Scientist: The target is a Pasteurellaceae adhesin: MNNGPSITKSGGINANNTTIKNVAPGVKSTDAVNVSQLRQVQGNINRADKHLRAGIAGANAAAGLPQAYLPGKSMVAVSAGTYRGEGAVALGMSRISDNGKVVVKITGNSDTRGNLGASLGAGYQW

The starting minibinder is: SPELIFAALLFMYRNVKPENKPAFLSIFKSMYSGAMSFKRADGDDDDDGDDEEDEREFERLYQRAIELAEEDDDDNEEEMEELMRRMFDLLIRA

Structure prediction before any mutation:
């Protein structure tokens, strides 16, 4: 004689470690959710994770860009980056002032997920 | 080499999501505009009609490239590559 699911006034619903089948997708905030809704959330998390990894690969690519190092010269550069199975390419443009003290840099990157990043920097050296 | 850098530029453009292609082109234009602004600020008095003509040409190429990117039509890939090549050549001259 097994104890099946129960519904009591004081104890509510006890599924007694059995599955609850035929649950419609929840809509209102007090509705139960079903496994299909949870799988949809899992899929959204997985997609977001891959886009975030690709963005990090883009940041790695931008960090690897060389920059101009001679006074009065400009440099256009390219680099690649990777992070946890994702990849990206970056392009940068930089220039050092004629007196050698000021450097400016503009960068852009694109990753394997199609995301785009950019940066702008300036430095002073003595 | 300049050819490698252009290949990377074209690769980046082709891999960007269609909705982000205008933003990519805008970043590329910012590189050109920054180079020209820096050139003038350094006090290089070689500023003549050639620089102004180059800037107008870059702007024309940029506007056409934006139009093609917003169309997002596979048939215009050859025209886009040519536009980007010409803009890249202007950037290298700056």

Where do they meet?

Colleague: Along the target's largely hydrophobic strands. Binder helix 1 covers target V76, V78, V89 and L91, while helix 2 runs from target L116 across M93 and I106 to R95. Every structure and binding verdict here is computed, and none has been checked by experiment.

Scientist: What does binder L91→F do?

Colleague: This helix 4 leucine rests on target V76. The variant is a poorer predicted binder, with no reliable placement on the target. The ring may be too bulky.

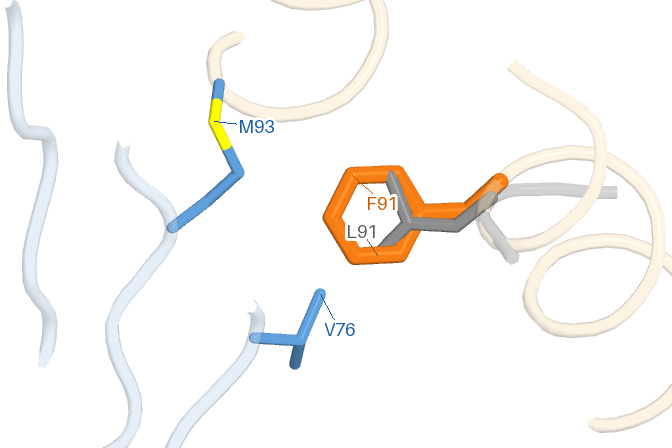
Binder L91→F near target V76 and M93, with the old side chain gray, the new one orange and target residues blue. Only one of the repeated predictions is pictured each time, with dashes for its possible hydrogen bonds; the description keeps to bonds found in a majority of the models.

Scientist: And G34→L?

Colleague: That helix 2 glycine has no steady target contact. Predicted binding is improved, making this the current lead. L34 reaches target V104, and binder N15 gains a hydrogen bond to the backbone of target D111. Leucine probably fills empty space and steadies the helix.

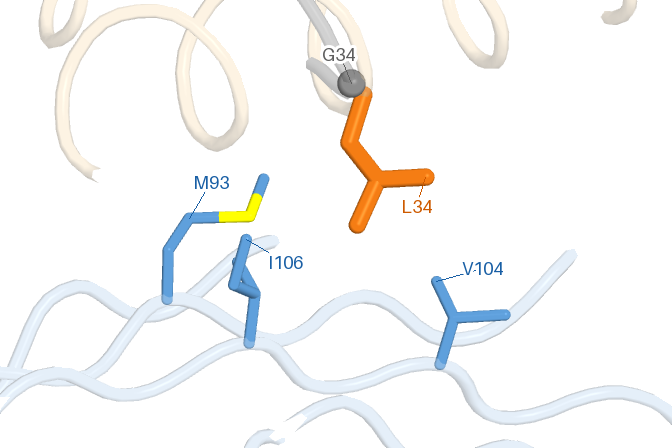
G34→L beside target M93, V104 and I106.

Scientist: What about K17→S, in the loop?

Colleague: The lysine lies against target G114, pairs with it backbone to backbone, and hydrogen-bonds to target N115. Predicted binding is essentially unchanged, so K17 stays. Serine keeps only the backbone bond, suggesting the side chain adds little.

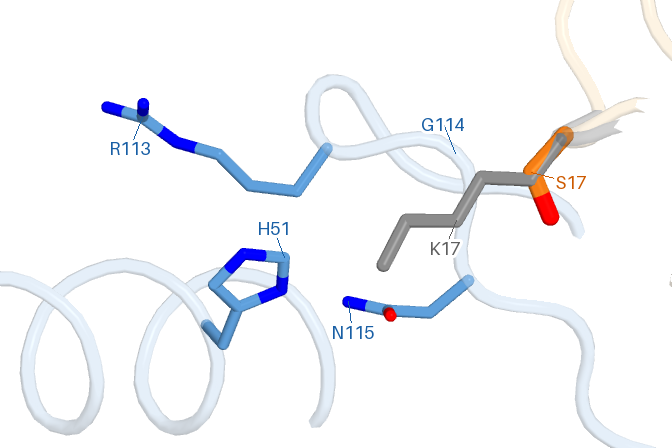
K17→S with target H51, R113, G114 and N115.

Scientist: How does I5→R fare?

Colleague: I5, in helix 1, sits on target V76. Predicted binding is sharply reduced, and no dependable pose emerges. Burying a charge against valine is probably costly.

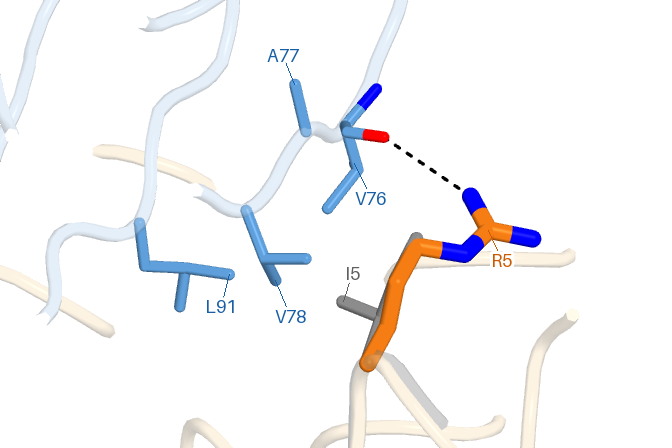
I5→R near target V76, A77, V78 and L91.

Scientist: And L34→Y?

Colleague: The leucine contacts target V104. Tyrosine makes a poorer predicted binder whose position is uncertain. Its large, polar-tipped ring may not fit where leucine does.

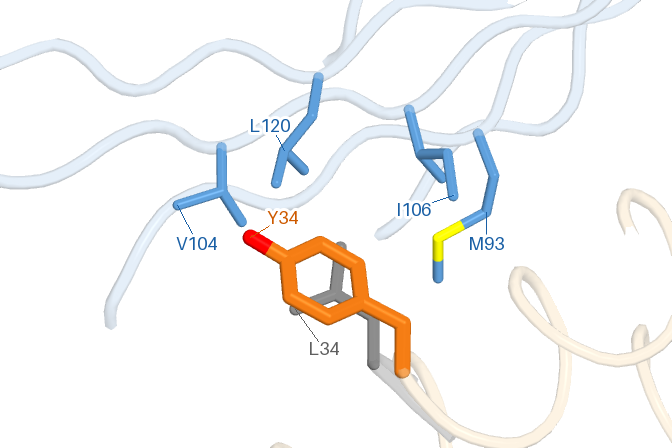
L34→Y among target M93, V104, I106 and L120.

Scientist: What happens with M12→L?

Colleague: This helix 1 methionine spans target V89, A90, L91, N109 and S110. Predicted binding is reduced. Leucine meets the same residues, and binder I5 adds target A77, so the contacts don't explain the drop.

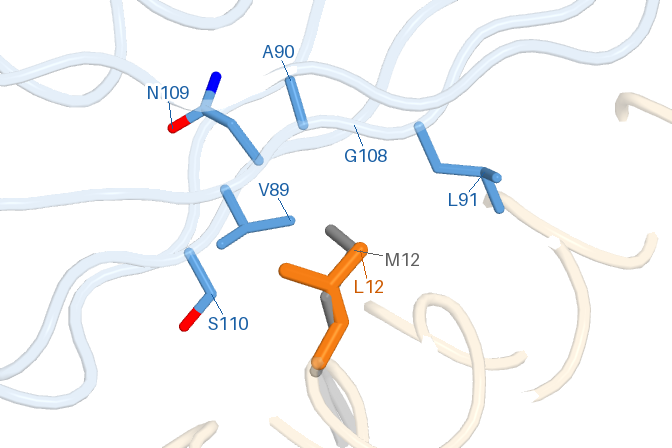
M12→L with target V89, A90, L91, N109 and S110.

Scientist: And F38→M, in helix 2?

Colleague: The ring leans on target R95 and V104. The variant is a better predicted binder and becomes the current lead. M38 keeps both and adds target S97. Binder L34 gains target M93 and I106, and binder D42 hydrogen-bonds to the backbone of target D98, though binder K17 loses its bond to target N115. A flexible side chain may let the helix settle closer.

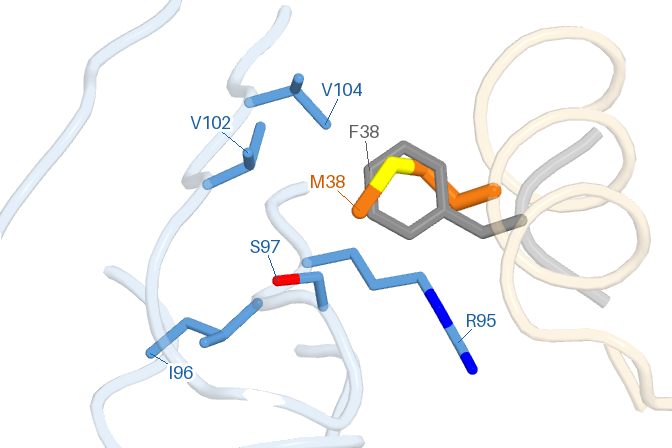
F38→M beside target R95, S97 and V104.

Scientist: What does F11→H do?

Colleague: F11, in helix 1, touches target V89. Predicted binding stays about level, and F11 is retained. Histidine makes no lasting target contact, so that interaction seems dispensable.

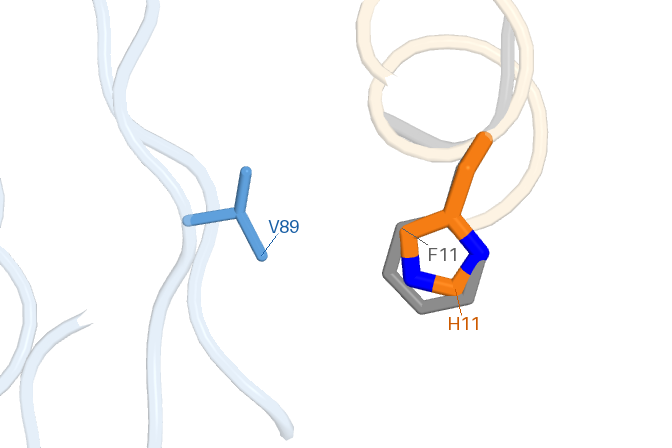
F11→H near target V89.

Scientist: How about M12→T?

Colleague: Methionine covers target V89 through L91, plus N109 and S110. The swap gives a poorer predicted binder. Threonine only grazes target V89, L91 and S110, although binder I5 picks up target A77. It is probably too short for this patch.

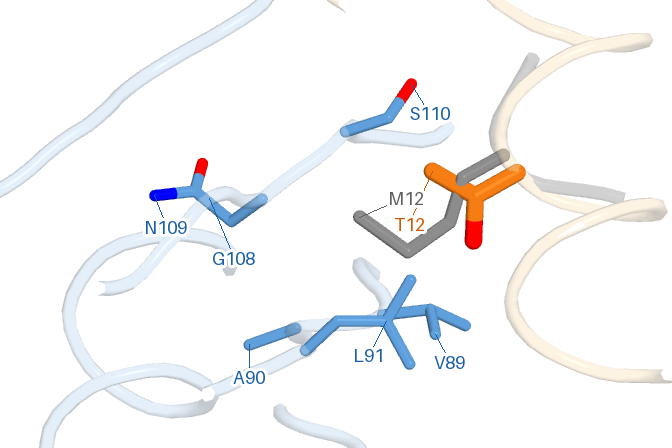
M12→T with target V89, A90, L91, N109 and S110.

Scientist: And L34→Y + D42→H?

Colleague: L34 now contacts target M93, V104 and I106. D42, in helix 2, meets target S97 and D98, bonding to the latter's backbone despite their like charges. Predicted binding is greatly reduced, with no trustworthy pose. Tyrosine already hurt an earlier lead, but histidine's share can't be separated.

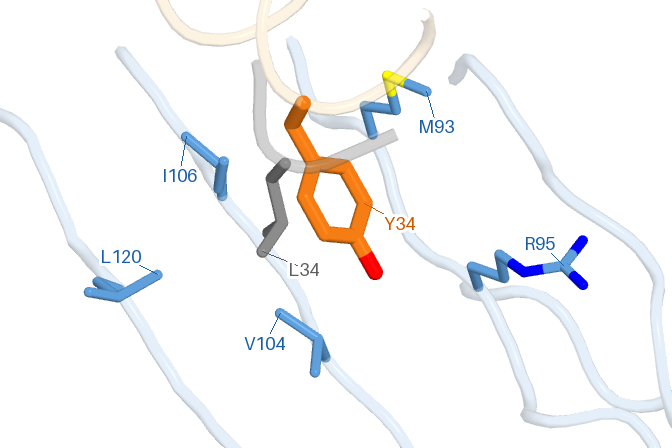
The L34→Y swap amid target M93, R95, V104, I106 and L120.

Scientist: What about M12→F?

Colleague: Methionine bridges the target strands bearing V89 and N109. Predicted binding is reduced. The ring keeps all the same partners, leaving the cause unclear. Perhaps methionine's long, flexible chain fits more closely than a branch or ring.

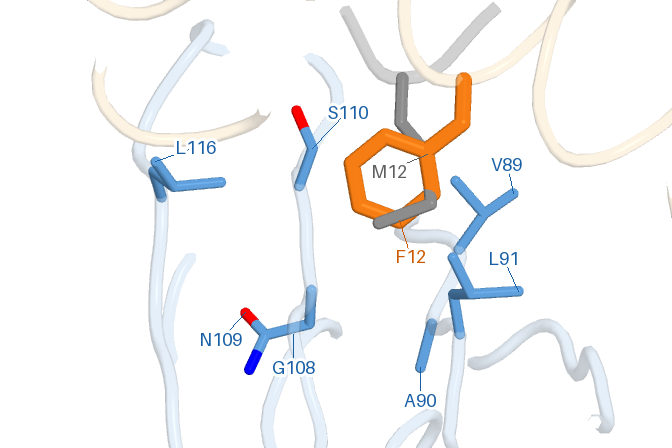
M12→F with target V89, A90, L91, N109 and S110.

Scientist: And A35→F?

Colleague: This helix 2 alanine lies against target M93. The variant is a poorer predicted binder. Phenylalanine adds target S74, S94 and R95, but binder M31 loses target G92, binder L34 loses target M93, and binder L91 trades target V76 for M93. The ring may displace its neighbours.

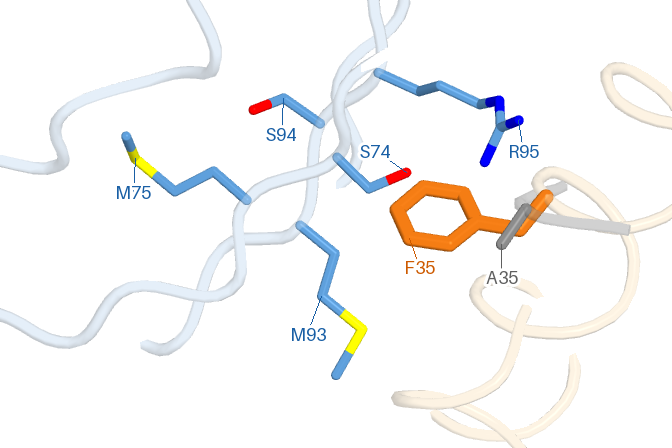
A35→F beside target S74, M93, S94 and R95.

Scientist: How does F11→D fare?

Colleague: The ring's partner is target V89. Predicted binding is effectively unchanged, and the current lead stands. Like histidine, aspartate has no steady target contact, again suggesting a peripheral position.

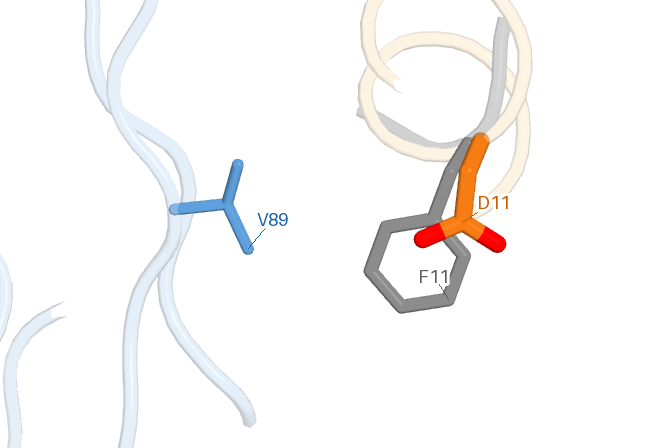
F11→D near target V89.

Scientist: And I5→M + M31→L?

Colleague: I5 contacts target V76, while M31, in helix 2, nestles among target L91, G92, M93, I106 and T107. This is a far poorer predicted binder that can't be placed reliably. Both swaps stay hydrophobic, so shape probably matters, but either could be responsible.

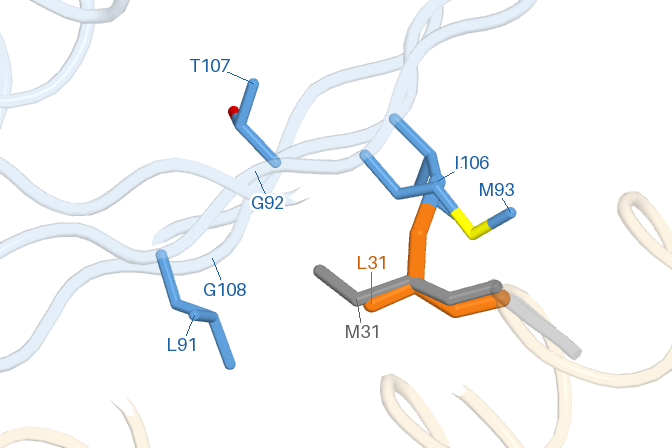
M31→L among target L91, G92, M93, I106 and T107.

Scientist: What about binder L91→Y?

Colleague: The leucine sits against target V76. Predicted binding is strongly reduced. Tyrosine keeps that contact and adds target M93, but binder M31 loses target G92, binder L34 loses target M93, and binder D42 loses its bond to target D98. As with phenylalanine here, bulk may disturb the fit.

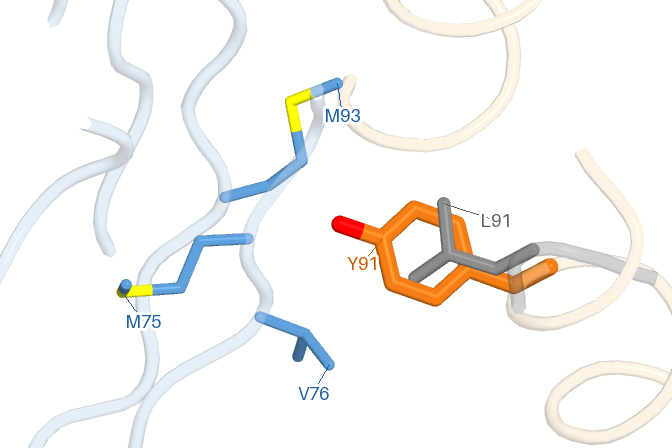
Binder L91→Y beside target M75, V76 and M93.

Scientist: And A8→V, in helix 1?

Colleague: Alanine touches target V78. Predicted binding is much the same, so A8 stays. Valine adds target V89, and binder K17 regains its bond to target N115. There seems to be room, but little reward for filling it.

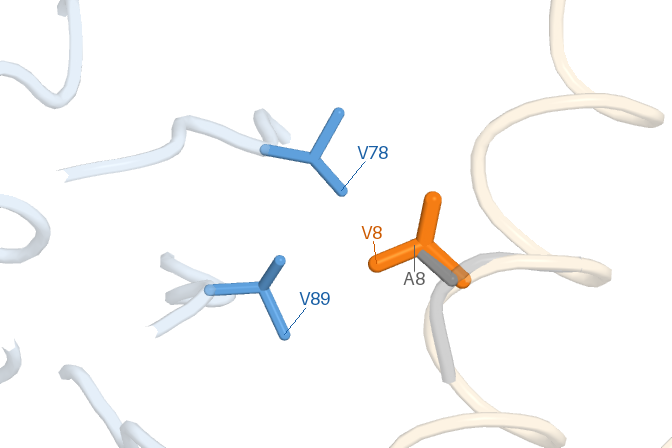
A8→V with target V78 and V89.

Scientist: What does A35→P + A94→I do?

Colleague: A35 rests on target M93, and A94, at the binder's C-terminus, just brushes target R95. Predicted binding is greatly improved, and this becomes the current lead. P35 contacts target M93, R95 and I106. I94 meets target M93 and hydrogen-bonds through its backbone to target R95. Binder L34, M38 and K39 gain target L120, V102 and R95 respectively, while L34 loses target M93 and V104, and binder M31 loses target G92. Proline may reshape helix 2 while isoleucine extends the hydrophobic cover, but neither can be credited alone.

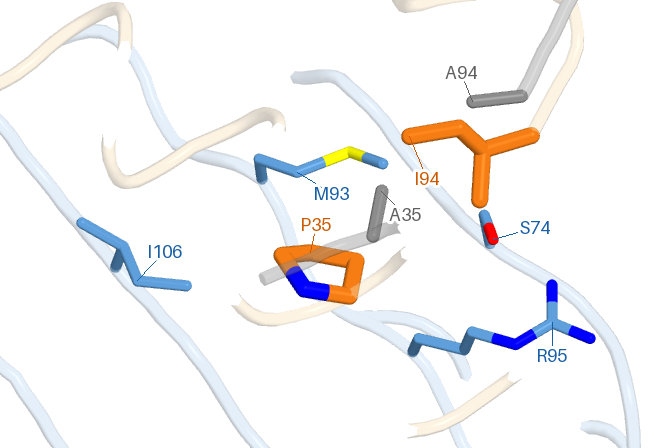
A35→P + A94→I near target S74, M93, R95 and I106.

Scientist: Which design is best overall?

Colleague: That one, carrying G34→L + A35→P + F38→M + A94→I. It is a far better predicted binder than the start, with a confidently modelled interface: SPELIFAALLFMYRNVKPENKPAFLSIFKSMYSLPMSMKRADGDDDDDGDDEEDEREFERLYQRAIELAEEDDDDNEEEMEELMRRMFDLLIRI

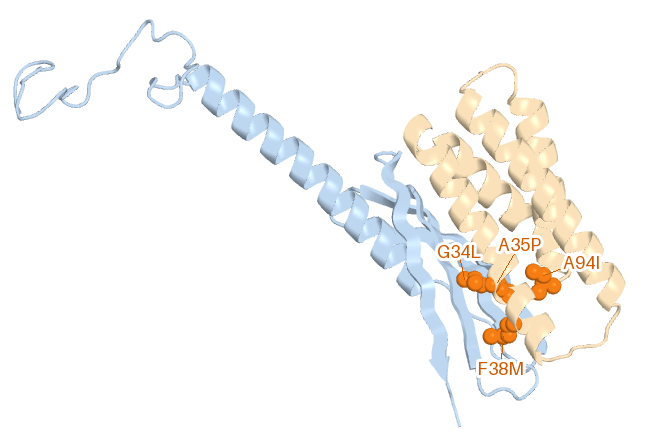
The final complex, with the target pale blue, the binder pale orange and side chains that differ from the start as orange spheres.

Scientist: So what does this target want?

Colleague: The predictions favor closely fitted hydrophobic side chains across its strands: binder I5 and L91 on target V76, binder M12 between target V89 and N109, and binder M31 by target M93 and I106. They prefer leucine at binder position 34, methionine at 38, and proline at 35 together with isoleucine at 94. Binder N15, K17 and D42 add hydrogen bonds to the target's backbone, and binder positions 8, 11 and 17 tolerate the swaps tried.

They disfavor arginine at binder position 5, leucine or threonine at 12, the pair I5→M + M31→L, and the aromatic rings tried at 12, 34, 35 and 91. Extra contacts at one position seem to count for less than the fit of the whole face.